# A nanobody against a Polyporales MABP domain-containing protein

## The starting design

The target is a MABP domain-containing protein from Polyporales, possibly a single domain of it, and the binder is a 120-residue nanobody. All structures and binding changes here are computer predictions, not laboratory measurements.

Target sequence: MPWFSNIEVHYGTEQSQAPPGRLLEIKGGNDDINAGFGGKYVWLVPVKTNVHADALSSLSIAIQSKEDPTKQDLAAGAGGDYRYIVLALRDPAKITALGLLRSSDPREVPEGWNGSTEDINKGRKGDYLYLVWKSE

Starting design: EVQLAESGGGLVEPGGSLRLSCAASGRIFGIFIMGWGRQAPGKQRELVATINGRGFALYVDSVKGRFTISRDNAKNTVYLQMNSLKPEDTAVYYCNALETGEGPKGDESWGQGTQVTVSS

Predicted structure:
């Protein structure tokens, strides 16, 4: 199974611009990170790799008031805090599947998914939104 | 700058238990993932357990089921409960933190280490 070396952030002004290969919400829900917040459409596209040393092992979310121009904002055009993915490669267990989890329950982790970020929507209204993964 | 202070190391018999603690201080705002590494004599340091802000933990196979990492976000403290200790667990154990860095990847910080010796 391929691993992932990166997650690209793709923007759009309408749903028809959603890129192929984007992360899907695992229960069939909305895959736009920014849905309901009045900004750009924001989709995530994982970049595959066959090189174990380049493979991501875990993810986190940085939420901050200052813009960081070296990073891509998950909340583009929505106002409020900037939200960034932080990538980690340092663990021997590597991510083999990625998805989005949109939930009204802050503790939801579906069976078979063994990793999750913090809530991408922390500090703004809406469902809890997580990047989730399977790792081996 | 982040400072990481480990405690709880010591000498223990095989099968015994120890609990390590690590408190983070200083510029703690940028810490997103905490963890523990260890370095045995003559070997490279290896990361054995990590935990993110939501409480999801990763372990290397050699410690799964025996070690448990936990985190108290209010105290910026991470713990490693080590059970069923074996002589091969003998190492200096280092606290680890992943901080915000340039670009999408984080920067690592390491503590000074605490010695764990498992011997009869």
């Amino acid at each position: 199974m391929p691993w992932f070396s990166n997650i690209e952030v793709h923007y759009g002004t309408e749903q028809s611009q959603a890129p192929p290969g984007r992360l899907l919400e695992i229960k069939g829900g909305n895959d736009d990170i920014n849905a309901g917040f009045g900004g750009k459409y924001v989709w995530l596209v994982p970049v595959k790799t066959n090189v174990h040393a380049d493979a991501l092992s875990s993810l986190s979310i940085a939420i901050q008031s200052k813009e960081d121009p070296t990073k891509q904002d998950l909340a583009a055009g929505a106002g409020g805090d900037y939200r960034y993915i932080v990538l980690a490669l340092r663990d021997p267990a590597k991510i083999t599947a990625l998805g989005l989890l949109r939930s009204s329950d802050p503790r939801e982790v579906p069976e078979g998914w063994n990793g999750s970020t913090e809530d991408i929507n922390k500090g703004r209204k809406g469902d809890y939104l997580y990047l989730v993964w399977k790792s081996e | 700058e982040v400072q990481l202070a480990e405690s709880g190391g010591g000498l223990v018999e095989p099968g015994g238990s120890l609990r390590l603690s690590c408190a983070a201080s200083g510029r703690i705002f940028g810490i997103f993932i905490m963890g523990w590494g260890r370095q045995a004599p003559g070997k490279q340091r290896e990361l054995v357990a990590t935990i993110n802000g939501r409480g999801f933990a990763l372990y290397v196979d050699s410690v799964k089921g025996r070690f448990t990492i936990s985190r108290d976000n209010a105290k910026n403290t991470v713990y490693l409960q080590m059970n069923s200790l074996k002589p091969e667990d003998t190492a200096v154990y280092y606290c680890n933190a992943l901080e915000t860095g340039e670009g999408p990847k984080g920067d690592e910080s390491w503590g000074q280490g605490t010695q764990v010796t498992v011997s009869s």

Numbering is sequential along each chain, with no antibody scheme. The binder's CDR1 rests Phe32 on the target's strands, while CDR2 reaches from target Asp91 to the stretch between Pro106 and Glu118. CDR3 runs past target Lys71 and Leu87 and gathers around target Arg90, which forms a salt bridge with binder Glu108.

Mutations are always in the binder. Each trial is made on, and compared with, the best design so far, called the template.

## CDR2 and its partners in CDR3

Trial 1 changes leucine 58 to methionine and glycine 103 to proline. Leu58 lies against target Asp91, and the Gly103 backbone hydrogen-bonds to target Thr70 and Lys71. Under these mutations, predicted affinity moves sharply downward. The variant has no reliable pose. Proline restricts the backbone and lacks an amide hydrogen, which may disturb CDR3, but either mutation could be responsible.

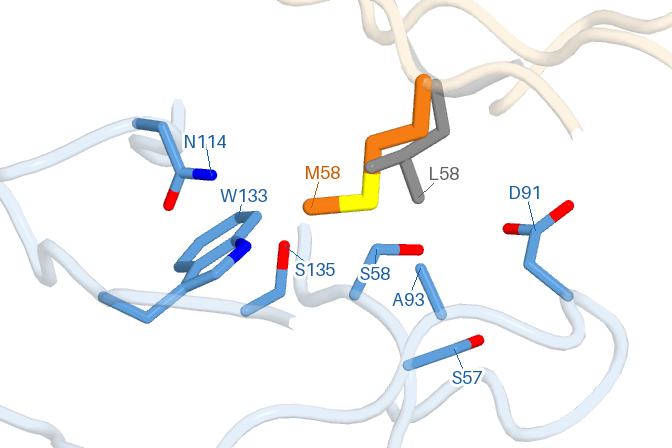
Leucine 58 to methionine, overlaid on the template's pose near target Asp91 and Asn114, with the old side chain gray, the new one orange and target residues blue. Each close-up shows one of several predicted models, with close polar atoms joined by dashes; the text counts only contacts that most of the models share.

Trial 2 changes leucine 58 to lysine, putting a positive charge beside target Asp91. For this variant, computed affinity declines steeply. The model cannot place the binder with confidence, so no contacts are available to explain the loss.

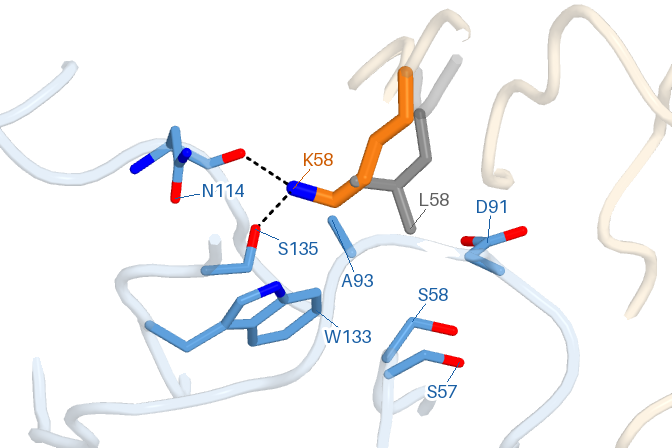
Leucine 58 to lysine, with target Asp91, Ala93 and Asn114.

Trial 3 changes arginine 54 to histidine and alanine 97 to leucine. Arg54 hydrogen-bonds to target Ser116 and the backbone of Pro106 and Glu108, and leans on Thr117 and Tyr130. Ala97 grazes target Arg90. Predicted affinity is much lower than the template's, and the pose is uncertain. Histidine is probably too short to replace arginine's network, though the bulkier leucine may also interfere.

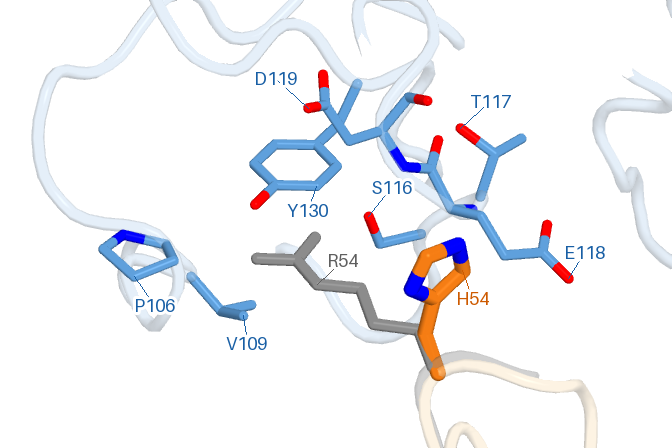
Arginine 54 to histidine, overlaid on the template's pose near target Pro106, Ser116 and Tyr130.

Trial 4 changes alanine 57 to threonine and lysine 105 to tyrosine. Ala57 has no lasting target contact, and Lys105 rests on target Leu89. In our computational screen, the pair is predicted to strengthen binding greatly, and it becomes the template. Tyr105 covers both target Leu87 and Leu89, while Thr57 makes no steady contact. The bond from binder Thr50 to target Asp91 disappears, as does the contact of binder Arg54 with target Thr117. An aromatic ring plausibly suits the leucines better than lysine does, but neither mutation is tested alone.

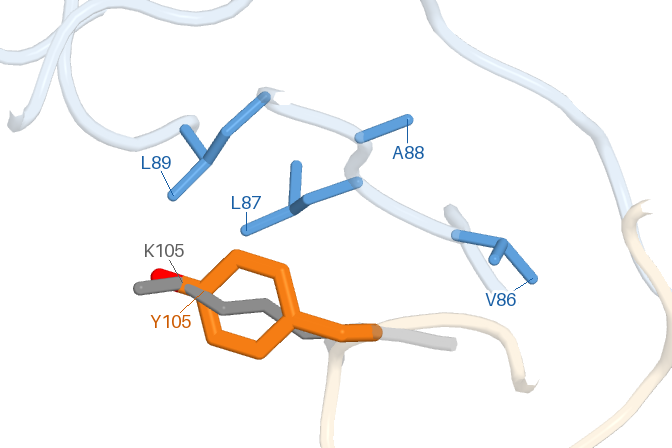
Lysine 105 to tyrosine, with target Val86 through Leu89.

Trial 5 changes glycine 53 to proline and arginine 54 to methionine. Gly53 skims target Glu118, and Arg54 still bonds to target Ser116 and the Glu108 backbone. Were the binder to take on both, the expected result would be a large loss of binding. No dependable pose emerges. Methionine cannot donate arginine's hydrogen bonds, and proline may also distort the CDR2 turn.

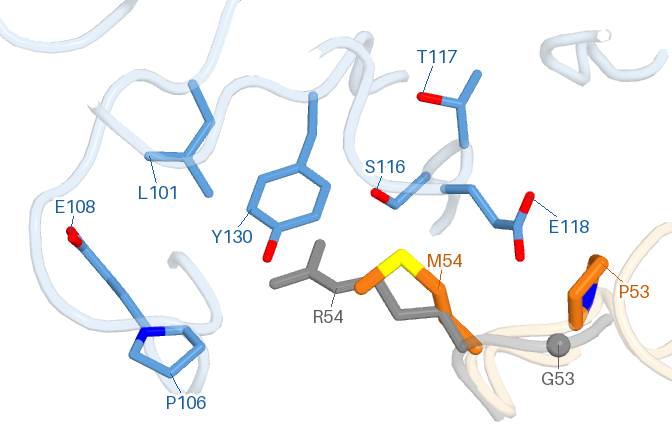
Glycine 53 to proline and arginine 54 to methionine, with target Glu108, Ser116 and Glu118.

Trial 6 changes asparagine 52 to serine and phenylalanine 56 to tyrosine. Asn52 bonds to the backbone of target Ser116, and Phe56 sits against target Val109, Asn114, Gly115 and Ser116. Under these mutations, modelled affinity falls a long way. Ser52 has no steady contact, and Tyr56 loses Val109 while keeping the rest. Binder Phe32 gains target Ile61, and binder Gly106 gains a backbone bond to target Leu87. Serine may be too short, or tyrosine's hydroxyl may fit poorly beside the valine.

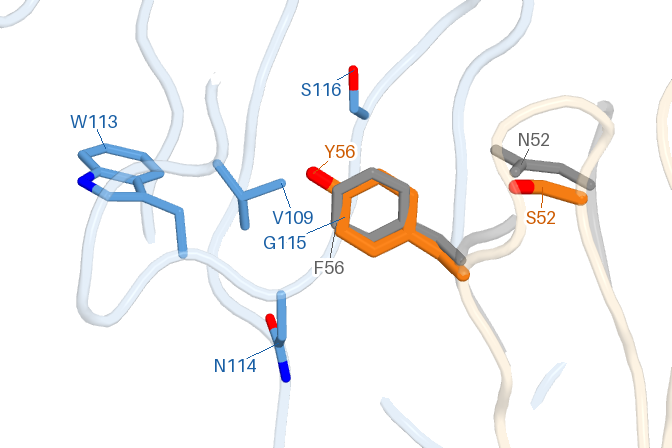
Asparagine 52 to serine and phenylalanine 56 to tyrosine, with target Val109 and Asn114 through Ser116.

## The target's strand face

Trial 7 changes proline 104 to valine. Pro104 forms a backbone-to-backbone hydrogen bond with target Leu87. For the valine variant, predicted affinity declines heavily, and the binder has no trustworthy placement. Valine can in principle make backbone bonds too, so proline's ring probably helps shape the loop for this pairing.

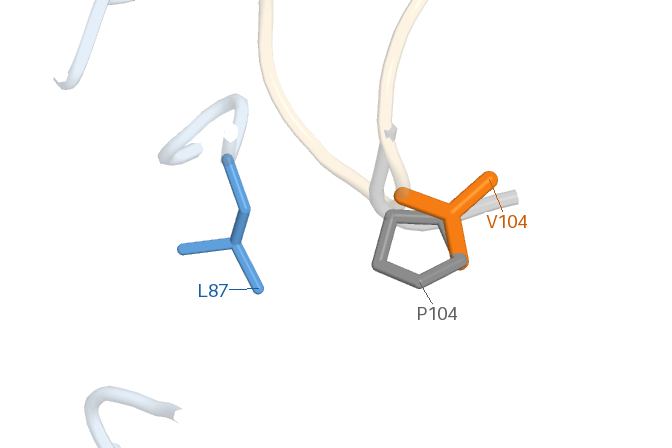
Proline 104 to valine, overlaid on the template's pose beside target Leu87.

Trial 8 changes phenylalanine 32 to aspartate and glycine 106 to tyrosine. Phe32 covers target Ser60, Ala62 and Val86, and Gly106 lightly touches target Val86 and Leu87. Computed affinity is far lower than the template's, with the pose unresolved. A carboxylate is a poor match for this largely nonpolar patch, and tyrosine may crowd the strand, but the effects cannot be separated.

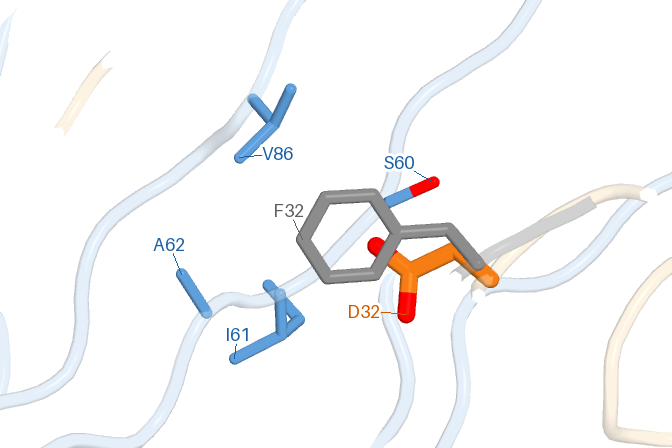
Phenylalanine 32 to aspartate, overlaid on the template's pose near target Ser60, Ala62 and Val86.

## Around target Asp91 and Asn114

Trial 9 again changes leucine 58 to lysine, now with Thr57 and Tyr105 present. Leu58 still lies against target Asp91. Our screen predicts stronger binding, and the variant becomes the template. Lys58 rests against target Pro92 and Asn114, and hydrogen-bonds to Ser135 and to both the side chain and backbone of Asn114. Its length and amino group seem to reach partners that leucine cannot. The contrast with trial 2 suggests that this benefit depends on one or both of the trial 4 mutations.

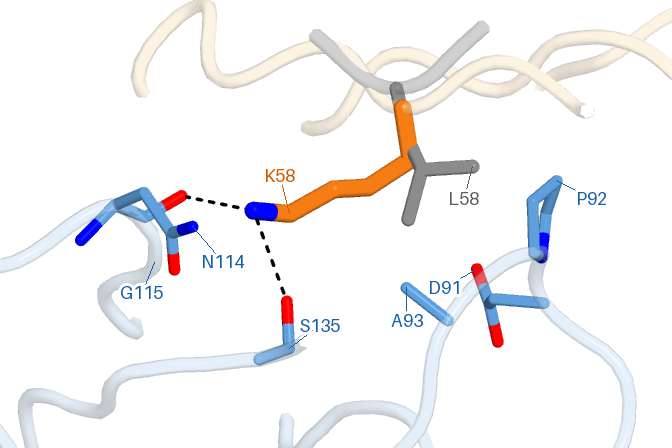
Leucine 58 to lysine, with target Pro92, Asn114 and Ser135.

Trial 10 changes isoleucine 33 to asparagine. Ile33 makes only glancing contact with target Ser58, Ser60, Arg90 and Asp91. Were the binder to take on this mutation, the predicted result would be about the same binding, so the template stays. Asn33 hydrogen-bonds to target Arg90 and Asp91 and nestles against Arg90. Backbone bonds also appear from binder Gly103 to target Thr70 and from binder Gly106 to target Leu87. The new bonds may only repay the cost of taking polar groups out of water.

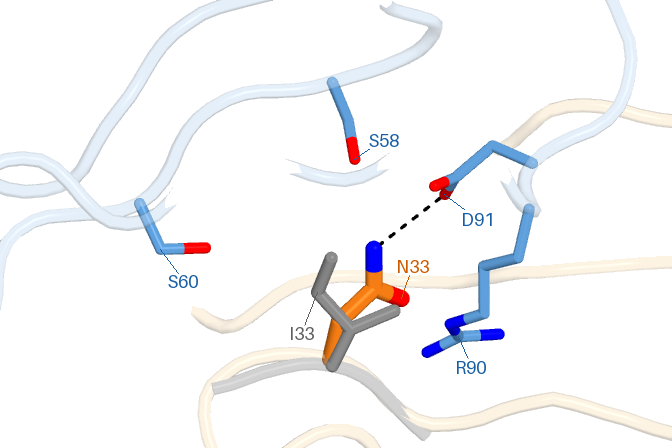
Isoleucine 33 to asparagine, with target Ser58, Ser60, Arg90 and Asp91.

Trial 11 changes phenylalanine 56 to isoleucine and glutamate 102 to asparagine. Phe56 lies on target Val109 and Asn114 through Ser116, while Glu102 has no stable contact. Under these mutations, predicted affinity moves downward. Ile56 only brushes target Asn114 and Ser116, and Asn102 is marginally in touch with target Thr70 and Lys71. Binder Phe32, Gly53 and Gly103 gain contacts without offsetting the loss. Removing the flat ring is a plausible cause, though the lost charge may matter too.

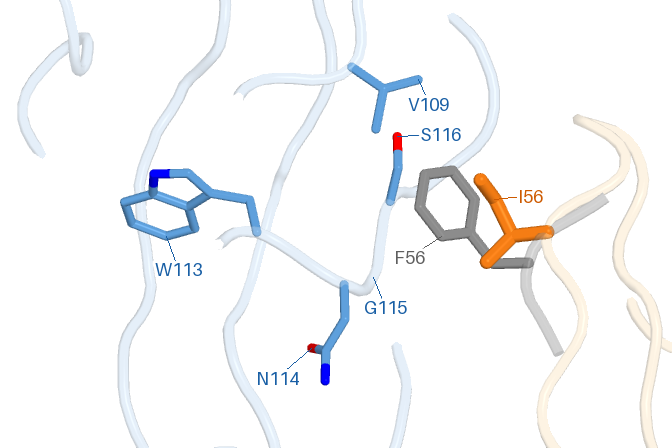
Phenylalanine 56 to isoleucine, with target Val109 and Asn114 through Ser116.

## Along CDR3

Trial 12 changes alanine 97 to serine and glycine 103 to arginine. The old residues just reach target Arg90 and Lys71, respectively. For this variant, modelled affinity declines sharply, and no convincing pose is found. Position 103 may need glycine's small size and flexibility, which would also fit trial 1, but both trials include another mutation.

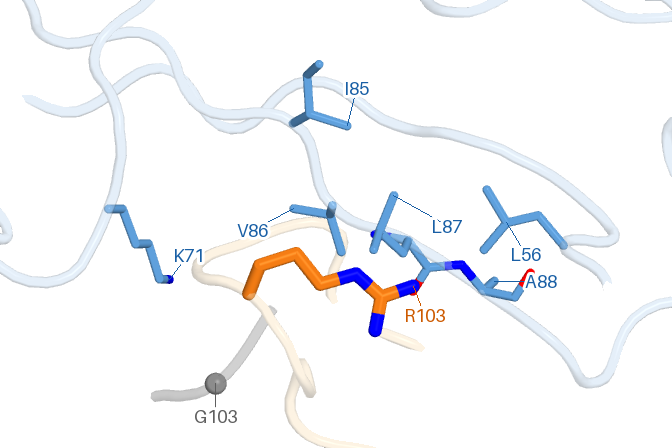
Glycine 103 to arginine, overlaid on the template's pose near target Lys71 and Ile85 through Ala88.

Trial 13 changes leucine 98 to tyrosine and tyrosine 105 to serine. Leu98 presses against target Arg90, and Tyr105 covers target Leu87 and Leu89. Predicted affinity is much lower than the template's, and the docking is unreliable. Serine would leave the leucines exposed, while a ring at 98 might crowd the arginine.

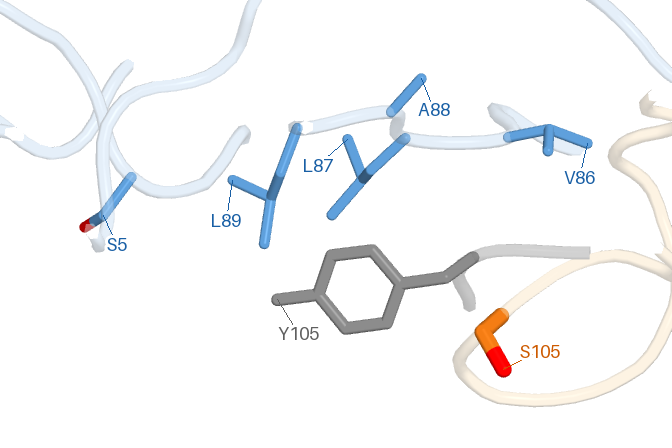
Tyrosine 105 to serine, overlaid on the template's pose near target Leu87 and Leu89.

Trial 14 changes glutamate 102 to lysine, reversing the charge of a residue with no persistent target contact. The screen predicts weaker binding. Lys102 comes only faintly into contact with target Asp68, Thr70 and Lys71, which explains little. A longer-range attraction between glutamate and target Lys71 is possible, and would also fit trial 11.

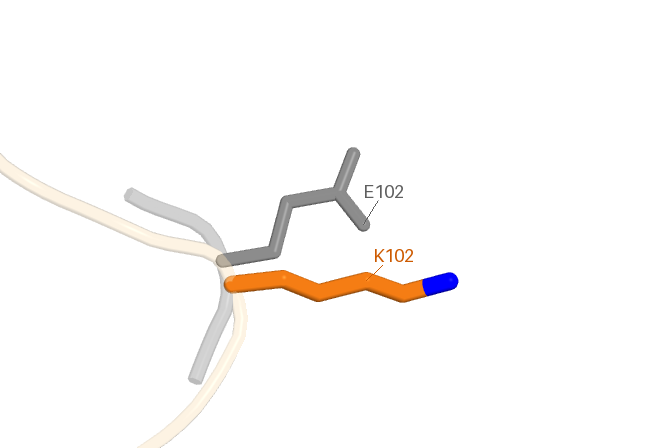
Glutamate 102 to lysine, with no target residue close enough to be drawn.

Trial 15 changes phenylalanine 56 to leucine and leucine 98 to histidine. Phe56 occupies the surface by target Val109 and Gly115, and Leu98 flanks target Arg90. Were the binder to take on both, the computed result would be a large loss of binding. The model settles on no clear pose. Leucine may cover too little of the ring's footprint, and histidine may be too polar or rigid beside the arginine.

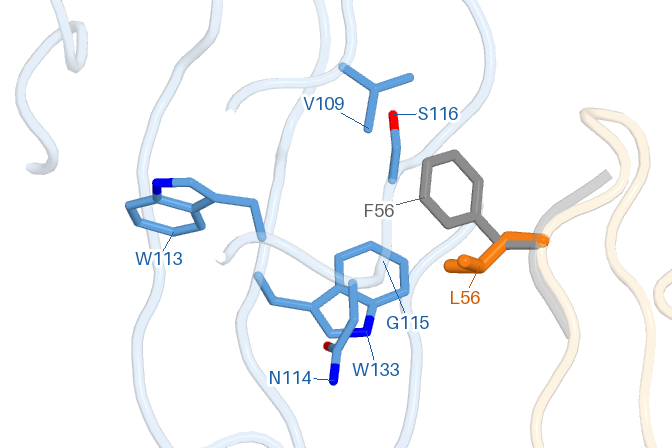
Phenylalanine 56 to leucine, overlaid on the template's pose near target Val109, Trp113 and Gly115.

## Target Arg90, Glu118 and their surroundings

Trial 16 changes isoleucine 33 to asparagine and glycine 53 to glutamate. Ile33 sits loosely near target Arg90 and Asp91, and Gly53 hardly reaches target Glu118. Under these mutations, predicted affinity moves upward, and both enter the template. Asn33 repeats its bonds to Arg90 and Asp91, and Glu53 lies against Glu118. Since Asn33 alone makes little difference on the same template, Glu53 appears to supply the gain, at least with Asn33 present. Added contact surface may help, but the contacts do not explain why neighbouring acids are favored.

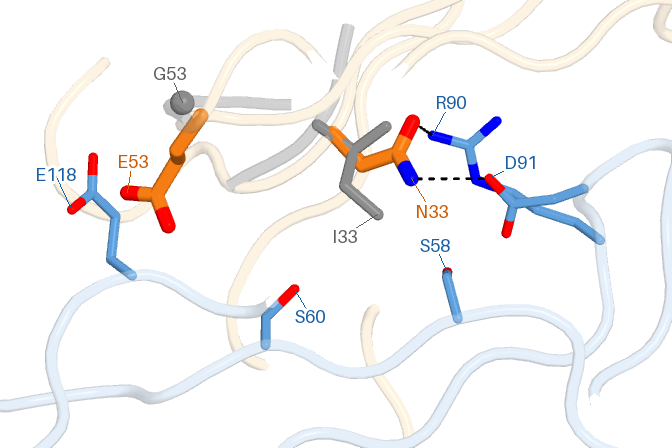
Isoleucine 33 to asparagine and glycine 53 to glutamate, with target Arg90, Asp91 and Glu118.

Trial 17 changes glutamate 53 to asparagine and asparagine 96 to glutamine. Glu53 touches target Glu118, and Asn96 hydrogen-bonds to target Arg90. For this variant, expected affinity declines steeply, with the binder's position in doubt. Glutamine's extra carbon may misplace the amide, or the shorter residue at 53 may fit less well.

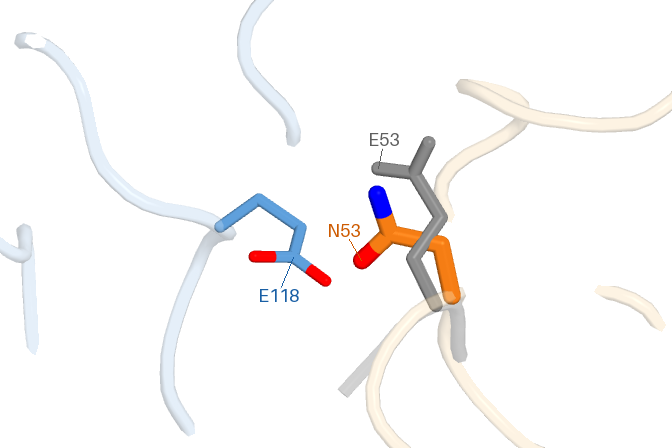
Glutamate 53 to asparagine, overlaid on the template's pose beside target Glu118.

Trial 18 changes lysine 58 to glutamine and proline 104 to glycine. Lys58 contacts target Pro92 and bonds to the Asn114 backbone, while Pro104 rests on target Leu87 and pairs with its backbone. Predicted affinity is lower than the template's. Gln58 bonds instead to the backbone of target Ser57 and Ala93 and lies against Asp91 and Pro92. Gly104 keeps the backbone bond but loses the side-chain contact, and binder Thr50 slips off target Pro92. Losing the link to Asn114 or loosening CDR3 could each account for the drop.

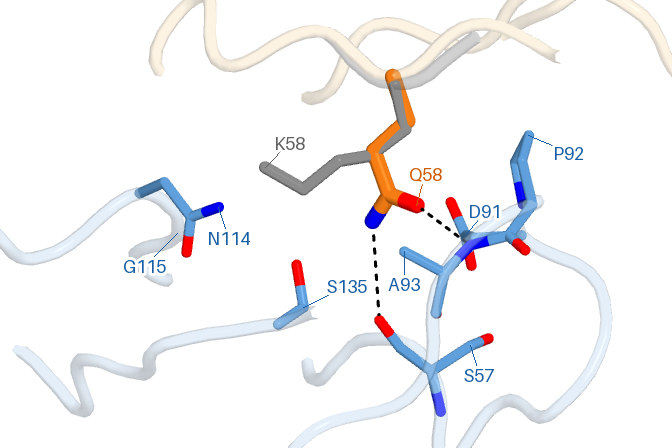
Lysine 58 to glutamine, with target Ser57, Pro92, Ala93 and Asn114.

## The whole interface

The best design is the template from trial 16, carrying Asn33, Glu53, Thr57, Lys58 and Tyr105. It is predicted to bind far better than the starting design, and its interface is modelled with confidence.

Final design: EVQLAESGGGLVEPGGSLRLSCAASGRIFGIFNMGWGRQAPGKQRELVATINERGFTKYVDSVKGRFTISRDNAKNTVYLQMNSLKPEDTAVYYCNALETGEGPYGDESWGQGTQVTVSS

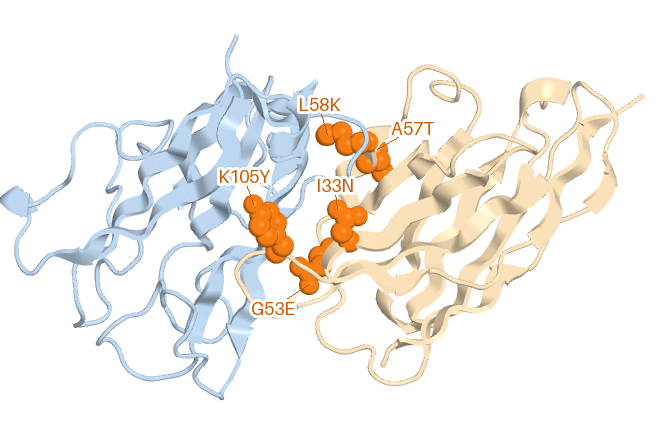
The final complex, with the target pale blue, the binder pale orange and side chains that differ from the start as orange spheres.

On the target's strands, the predictions favor nonpolar cover: binder Phe32 over target Ala62 and Val86, and binder Tyr105 over target Leu87 and Leu89. They also favor proline at 104 and glycines at 103 and 106, where CDR3 binds through its backbone.

In CDR2, they favor Asn52 and Arg54 for hydrogen bonds around target Ser116, an unsubstituted ring at 56, and glutamate at 53. Lysine at 58 reaches target Asn114, but is favored only with Thr57 and Tyr105 present. Around target Arg90, the preferred set is binder Asn96, Leu98 and Glu108, with Asn33 adding hydrogen bonds but no clear gain alone.

The predictions argue most directly against valine at 104 and lysine at 102. With less certainty, because the mutations come in pairs, they disfavor replacing Arg54, shrinking the aromatic residues, introducing proline at 53 or 103, and adding bulk at 96 to 98.